# Mutations of a minibinder against a TnsA endonuclease N-terminal domain

## The covered surface

The binder covered a strand edge, an adjoining hydrophobic patch and the end of a helix on the TnsA endonuclease N-terminal domain-containing protein from Marinobacterium aestuarii. All structures and binding outcomes here were computed, and none was tested by experiment.

Target sequence: MYLESYTELAKSIELEMNNNIIYFNSQPLSIEYQINGKSRRYTPDFFVKEINVVAYFIEVKSDLKELSEKEKNKFNILAELFNKAGFNLKVQFISYKSQATKNAIFLYRYLDNAPLNLNNNFRFKGDIASYLNEFKYDNNLADLYYKMARGEVKFDINKPIDFTTVIEL

Starting 73-residue binder: MSLLEDLEEQLKKKSANSDGEFEVREAEPVPPPEEDESDDDEEDPDYVHVGVFYLLLPDGIYLKITVFDRRRR

The predicted pose of the binder on its target:
């Protein structure tokens, strides 16, 4: 799995858990344009609609390496094109050292679980240990992590995920 | 509200605020070009085109914007 796919996944989970985000789309559109007679195509990583903010597009990059001058020039051109079209394109960096990024990478593993009966309407508020005691069945923790990865559970992404993590669903 | 609806609103607002030097033309969606997988977008089998816009910007730049449906999980 490539580093950029991990950063894009981590960002998508961060967006799903952010209460200020009304909705977002991954790879929302492509724009075709010409530079020096050459046709080019670009697809931003996300489109985000946030409460009380003009909607925007995101290109996500890891902060582990600097962008090359070619990449910087490319995004400057793209940012100008988006602006001329009335849009806002942002470059955002994700740190692999932040707890939020570590949590997103951890939770990513649970998206590969077989399709589970996730249409149950459990309501719960408390820590994970209490949740597991309330809803005892095989794979209950993996099902919970799957829901957390999908943004169906409220928790603090900035704290380590363990049995003391406070959740609400 | 969908992505397409938000984009239509933003483009309408931009067009209304210009002196006629910004043009937007909406076109019928077309299927994605399957042969253009050479752009290394092997992950795009879940996308369906839901909107196409052609923008003529004031400096003569021509943009084609193809809007996709929501991603499957």
């Amino acid at each position: 799995m490539y580093l950029e796919s991990y950063t894009e996944l981590a960002k998508s989970i961060e967006l799903e858990m952010n209460n200020n985000i009304i909705y977002f789309n991954s790879q929302p559109l492509s724009i075709e344009y010409q530079i020096n007679g050459k046709s080019r195509r670009y697809t931003p990583d996300f489109f985000v609609k946030e409460i009380n903010v003009v909607a925007y597009f995101i290109e996500v990059k890891s902060d582990l390496k600097e962008l090359s001058e070619k990449e910087k020039n490319k995004f400057n051109i793209l940012a100008e094109l988006f602006n001329k079209a009335g849009f806002n394109l942002k470059v955002q960096f994700i740190s692999y050292k932040s707890q939020a990024t570590k949590n997103a990478i951890f939770l990513y593993r649970y998206l590969d679980n077989a399709p589970l009966n996730l249409n149950n309407n459990f309501r719960f508020k408390g820590d994970i240990a209490s949740y597991l005691n309330e809803f005892k069945y095989d794979n209950n923790l993996a099902d919970l992590y799957y829901k957390m990865a999908r943004g169906e559970v409220k928790f603090d992404i900035n704290k380590p995920i363990d049995f003391t993590t406070v959740i609400e669903l | 509200m969908s992505l397409l609806e938000d984009l239509e609103e933003q483009l309408k607002k931009k067009s209304a605020n210009s002196d006629g030097e910004f043009e937007v033309r909406e076109a019928e969606p077309v299927p994605p070009p399957e042969e253009d997988e050479s752009d290394d977008d092997e992950e795009d089998p879940d996308y369906v085109h839901v909107g196409v816009f052609y923008l003529l910007l004031p400096d003569g730049i021509y943009l084609k914007i193809t809007v996709f449906d929501r991603r499957r999980r």

The binder's third strand paired with target P28, S30 and E32, while its helix lay across target Y23, F47 and F87. Each round mutated the reference, meaning the best design so far, and was compared with it. All mutations refer to the binder.

## The loops and the paired strand

Round 1 combined D44N, Y47D, L57Q and R73N, and computed binding went down sharply. Among the loop residues, D44 had no stable contact, Y47 hydrogen-bonded to target S26 and Q27, and R73 rested against target E16. L57, in the second strand, met target K84. The variant could not be placed reliably, though losing aromatic and aliphatic surface was a plausible cost.

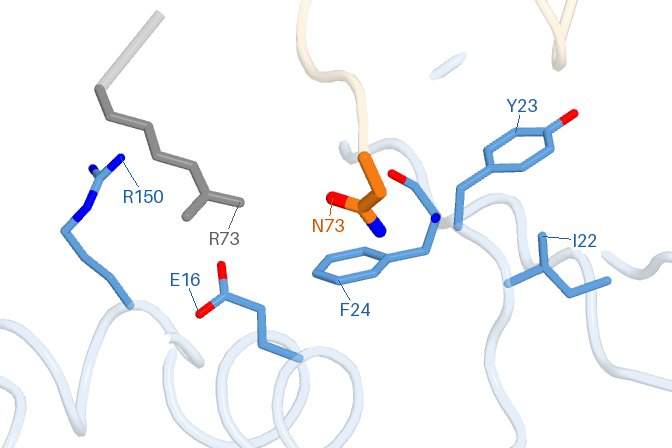
R73N near target E16, F24 and R150, with the variant overlaid on the earlier pose (old side chain gray, new orange, target blue). Dashes in these pictures mark polar contacts in a single prediction; the text counts only contacts that most of the models share.

In round 2, K64E with F68M was predicted to bind worse. Both positions paired with the target strand through their backbones, and K64 also leaned on target E32, and F68 on target P28 and L29. The new arrangement was uncertain, but glutamate may have been repelled by E32, and methionine lacked the flat ring.

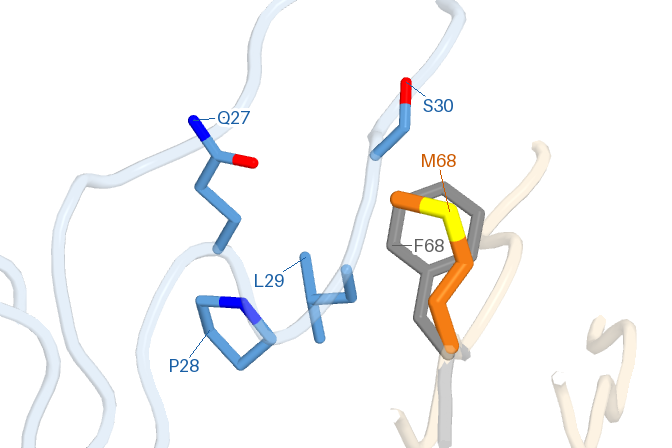
F68M beside target P28 and L29.

Round 3 introduced D6E, L7M, D36N and R71K, which the calculation disfavored. In the helix, D6 had made a hydrogen bond to target Y23 and a salt bridge to K49; the longer E6 lost these and lay against target F47 and A55. M7 kept target F87 but exchanged F57 for L29. Neither loop position had a lasting contact before or after. The backbone hydrogen bonds from binder S2 and L3 to Y23 also disappeared, although M1 gained one, suggesting a disturbed helix start.

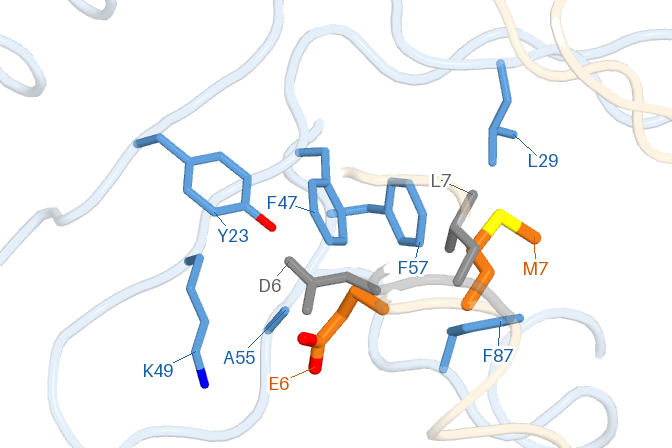
D6E and L7M among target Y23, L29, F47, K49 and F87.

For I65V, T66I, F68S and R73N in round 4, the predicted effect was strongly negative. I65 had contacted target L29 and F87, and T66 had paired with target S30. No dependable complex emerged. Shrinking both I65 and F68 probably stripped hydrophobic cover from L29, although the other mutations could have contributed.

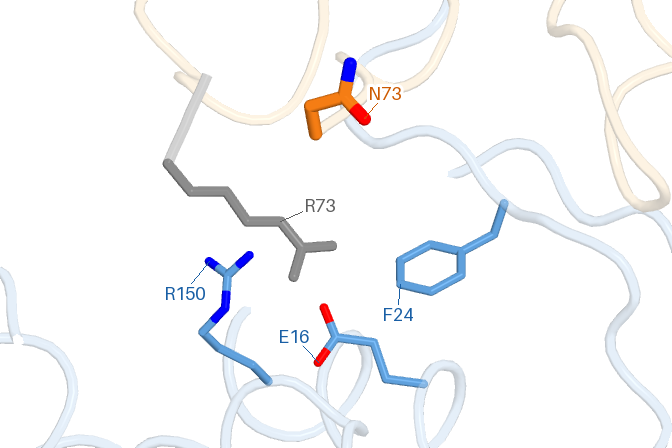
R73N near target E16, F24 and R150, with the variant superposed on the earlier pose.

Round 5 paired E43R with K64S and was predicted to be deleterious. Loop residue E43 had no persistent partner, and the variant's placement was unresolved. Serine, like glutamate earlier, removed a long, positive side chain beside target E32, a possible shared cause.

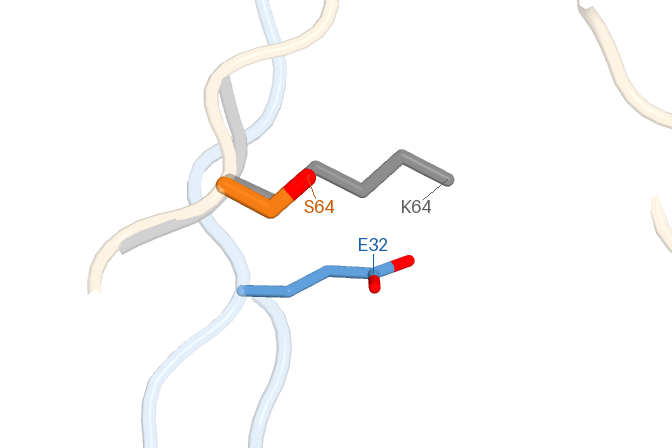
K64S beside target E32.

## The helix and the C-terminal tail

With Q10R and L11A in round 6, computed binding went down. Both original helix residues touched target F87. R10 still did and added a hydrogen bond to the target A85 backbone, but the small A11 lost contact. Binder R70 reached target S26 and Q27, while D6 lost its bonds to target Y23 and K49. The gains apparently did not offset the losses along the helix.

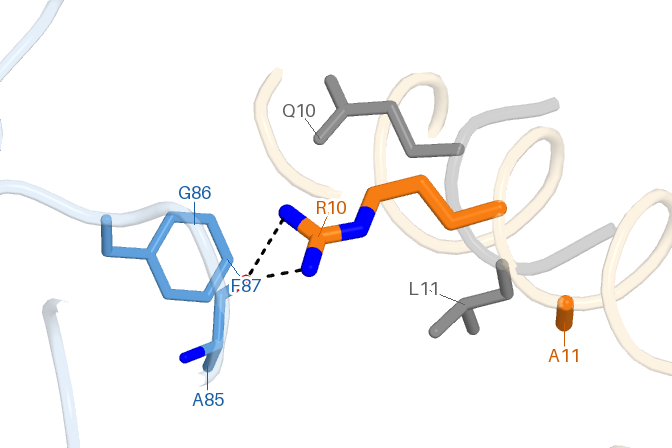
Q10R and L11A near target A85, G86 and F87, with the old binder overlaid on the new pose.

Round 7 tested D6H and R73Y, and the predicted effect was negative. Like E6, H6 lay against target F47 and A55 without bonding to Y23 or K49, and binder S2 and L3 again lost their hydrogen bonds to Y23. Y73 gave up the contact with target E16. The recurring pattern suggested that a short carboxylate at position 6 helped seat the helix.

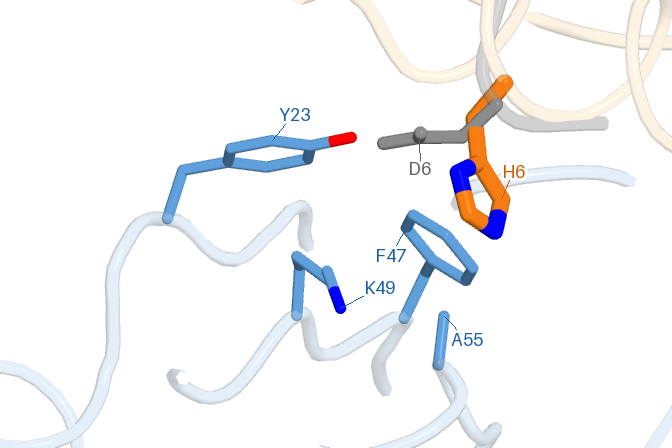
D6H among target Y23, F47, K49 and A55.

The round 8 pair, L57I and R73A, was strongly disfavored by the calculation. Isoleucine altered the branching of the side chain against target K84, and alanine removed the long side chain by target E16. With no trustworthy model of the complex, the size of the decline went unexplained.

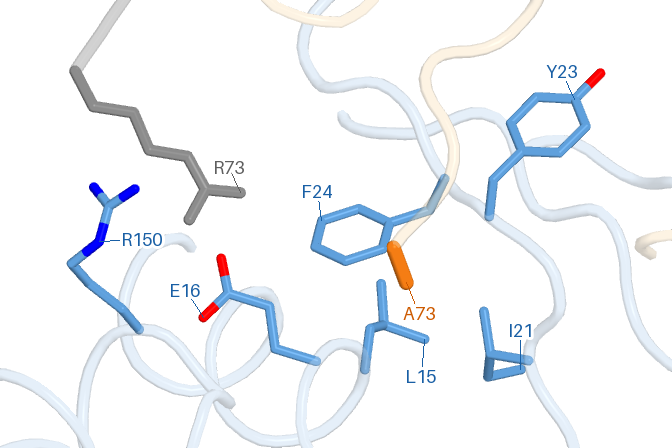
R73A near target E16, Y23 and F24, with the variant placed on the earlier pose.

In round 9, D6E and R73W were together predicted to bind worse. The variant's position was uncertain. Glutamate may again have been too long for the site at target Y23 and K49, while tryptophan removed the positive charge near target E16.

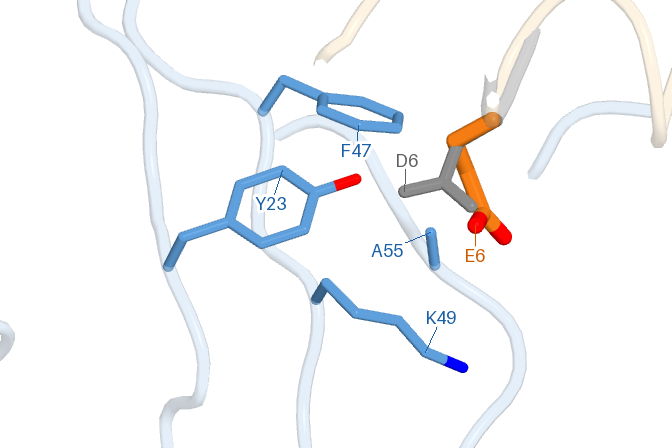
D6E near target Y23, F47 and K49.

## The side chains of the third strand

Round 10 brought K14F, V67F, F68L and R71N, and computed binding fell steeply. K14 had only grazed the target helix end at N83 to G86, V67 had brushed target P28 and L29, and R71 had no stable partner. No reliable placement was found. Moving the ring from position 68 to 67 may have upset the fit along the strand.

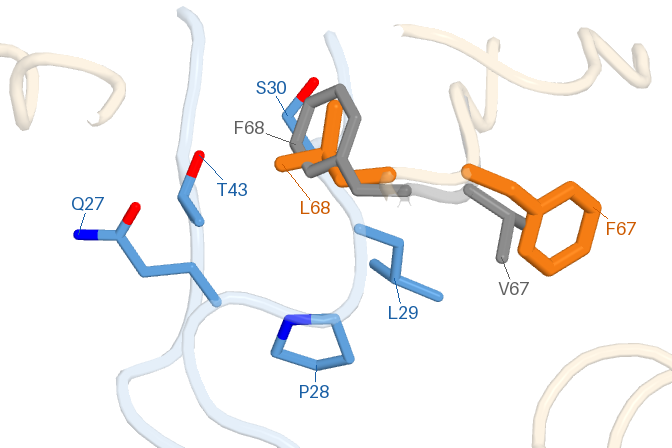
F68L and V67F near target P28, L29 and S30.

L63Y and R71N, in round 11, were predicted to be highly deleterious. L63 had nestled against target I31 and Y33, and the new contacts could not be established. Since R71 lacked a steady contact, crowding by the larger, more polar tyrosine was the likelier explanation.

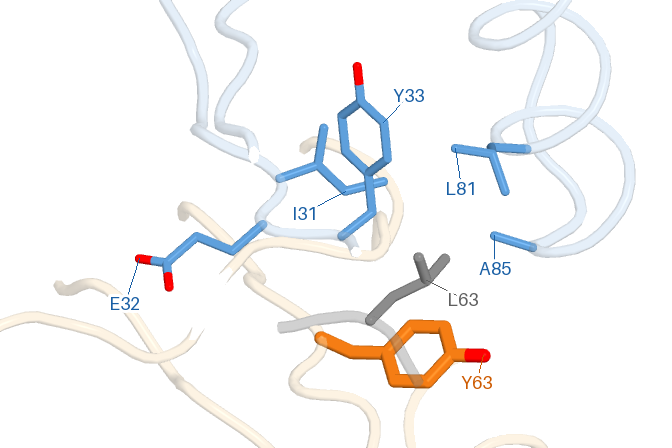
L63Y near target I31, Y33 and L81, with the variant overlaid on the earlier pose.

Round 12 combined L11F, D59F, F68Y and R73Q, which the calculation disfavored. D59F removed a loop's salt bridge to target K84, L11F added bulk at target F87, and F68Y added a hydroxyl near target P28 and L29. Any of these, or the charge lost at position 73, could have mattered, as the complex was poorly defined.

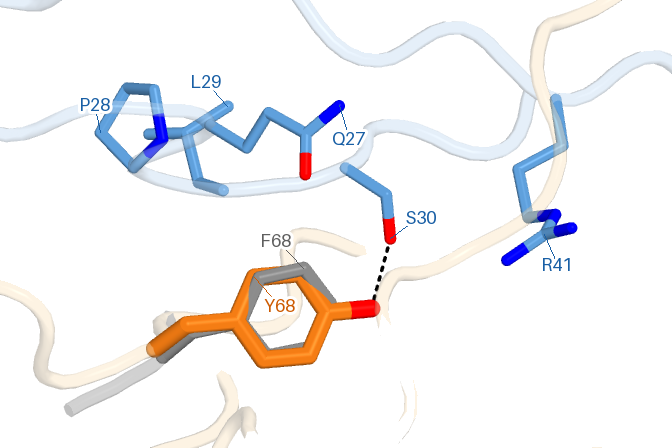
F68Y near target P28, L29 and R41.

## The helix over the hydrophobic patch

In round 13, M1H and L7I were predicted to be beneficial, and the variant became the reference. L7 had contacted target F57 and F87, and I7 extended this to L29 and F47. H1, like M1, only skimmed the target. Binder V67 gained contact with L29 and R70 hydrogen-bonded to the target S26 backbone, while F68 lost its side-chain contact with target P28. The β-branched isoleucine seemed to fill the patch better than leucine or methionine, though it was never tested alone.

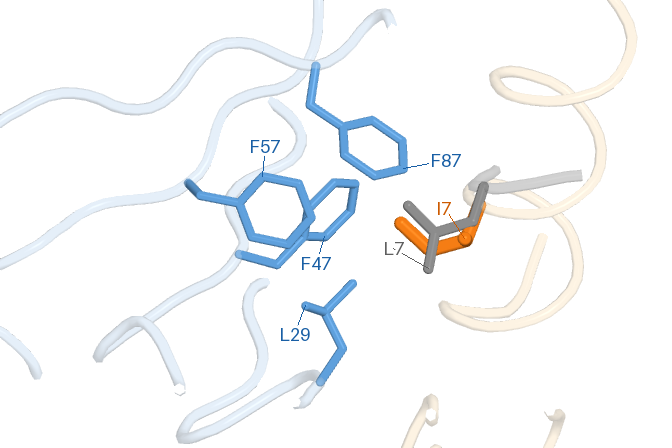
L7I among target L29, F47, F57 and F87.

Round 14 added K14R, L55N, L57M and F68Y, and the variant was predicted to bind much worse. In the reference, K14 touched target G86, L55 and L57 covered target A85 and K84, and F68 met target L29. The new interface was unresolved. Polar asparagine may have suited the A85 contact poorly, and L57 had again been replaced in a severe decline.

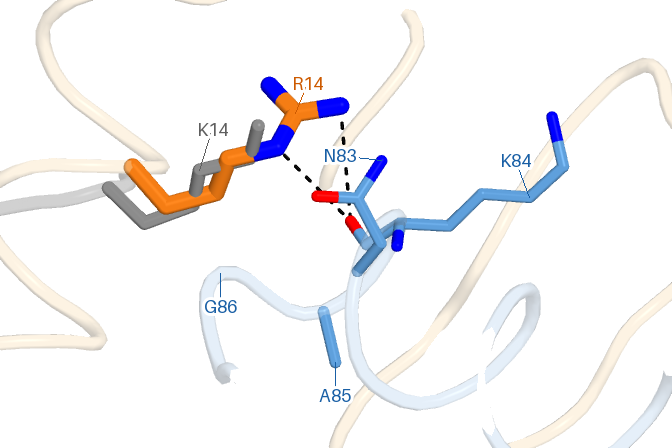
K14R beside target N83, K84, A85 and G86.

For L3P, L11V, I61F and L63V in round 15, the predicted effect was strongly negative. L3 had contacted target N25, P28 and F47 and hydrogen-bonded to Y23 through its backbone, where proline has no amide hydrogen to donate. The valines shortened side chains facing target F87 and Y33, and phenylalanine enlarged the one facing L81. Without a credible placement, these effects could not be separated.

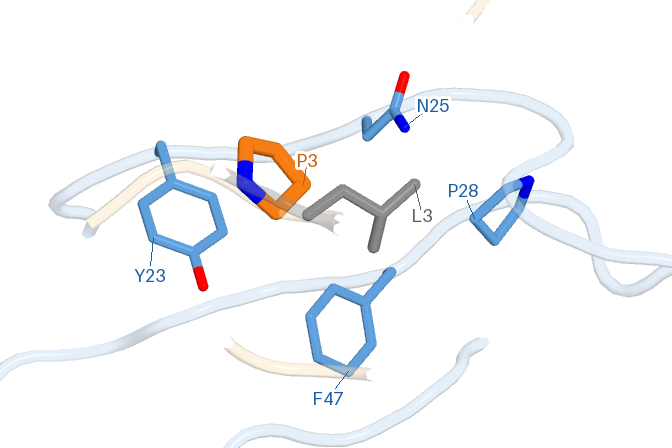
L3P near target Y23, N25, P28 and F47.

Round 16 introduced Q10M, K14R, A16E and Y62P, and computed binding went up, making this the new reference. M10 kept target F87 and added F47, consistent with a flexible nonpolar side chain suiting the aromatic patch. R14 hydrogen-bonded to the target K84 backbone and lay along A85 and G86, as suits a positive group at a helix C-terminus. Binder positions 16 and 62 had little or no contact before or after, and I7 lost target F57. No mutation was isolated, but K14R was evidently tolerable without its round 14 companions.

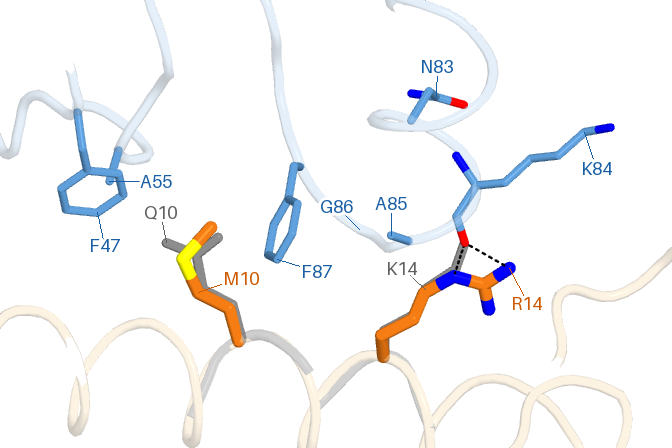
K14R and Q10M near target F47, K84, A85, G86 and F87.

In round 17, M10W, R14Y, F22M and L55M were predicted to bind worse. W10 added contacts with target V54, A55 and G86, including a hydrogen bond to the G86 backbone, but Y14 lost the bond to K84. At target A85, M22 largely withdrew while M55 moved in. Binder L63 and I65 lost target I31 and F87, respectively, so the bulkier helix face may have displaced the strand.

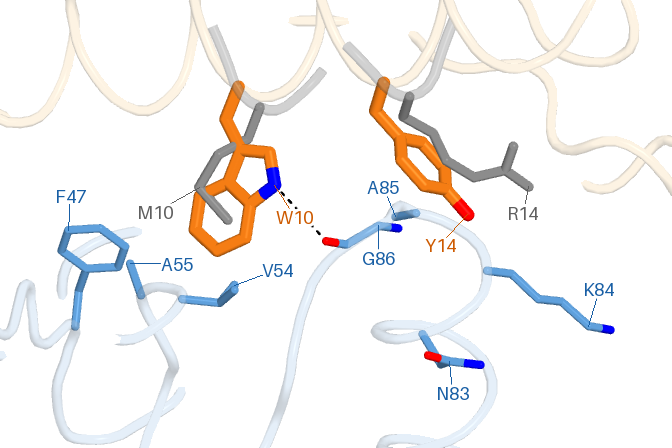
M10W and R14Y near target F47, V54, A55, K84 and G86.

## What the target wants from a binder

The best design came from round 16 and carried M1H, L7I, Q10M, K14R, A16E and Y62P. It had a confidently modelled interface and was predicted to bind far better than the start.

Final sequence: HSLLEDIEEMLKKRSENSDGEFEVREAEPVPPPEEDESDDDEEDPDYVHVGVFYLLLPDGIPLKITVFDRRRR

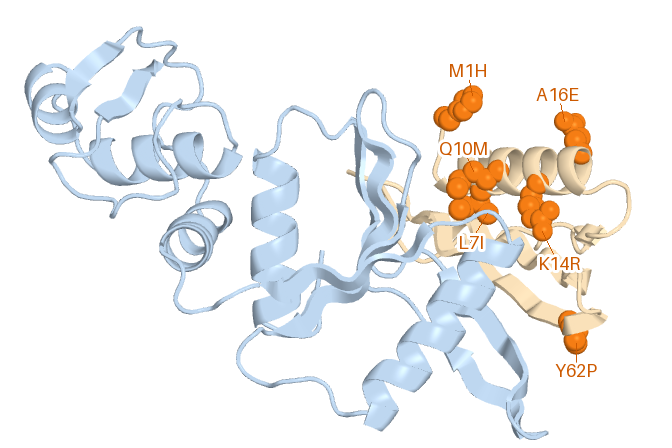
The final complex, with the target pale blue, the binder pale orange and side chains that differ from the start as orange spheres.

The predictions favored medium-sized nonpolar side chains, binder L3, I7, M10 and L11, over target P28, L29, F47 and F87. They also favored a strand pairing through K64, T66 and F68 with target E32, S30 and P28, with L63 against target I31 and Y33, and I65, V67 and F68 around L29. Binder F22 and L57 covered target A85. Polar anchors bordered this core: the short, acidic D6 at target Y23 and K49, acidic D59 at the K84 side chain, and the long, basic R14 and R70 at the target backbone of K84 and of S26 and Q27, respectively.

The calculations disfavored every variant that replaced D6, L11, L57, L63, K64 or F68, as well as those changing R73, although it was not among the final contacts. Proline at position 3 and large aromatics at positions 10 and 14 also looked best avoided. Because mutations always came in groups, these preferences remained inferences.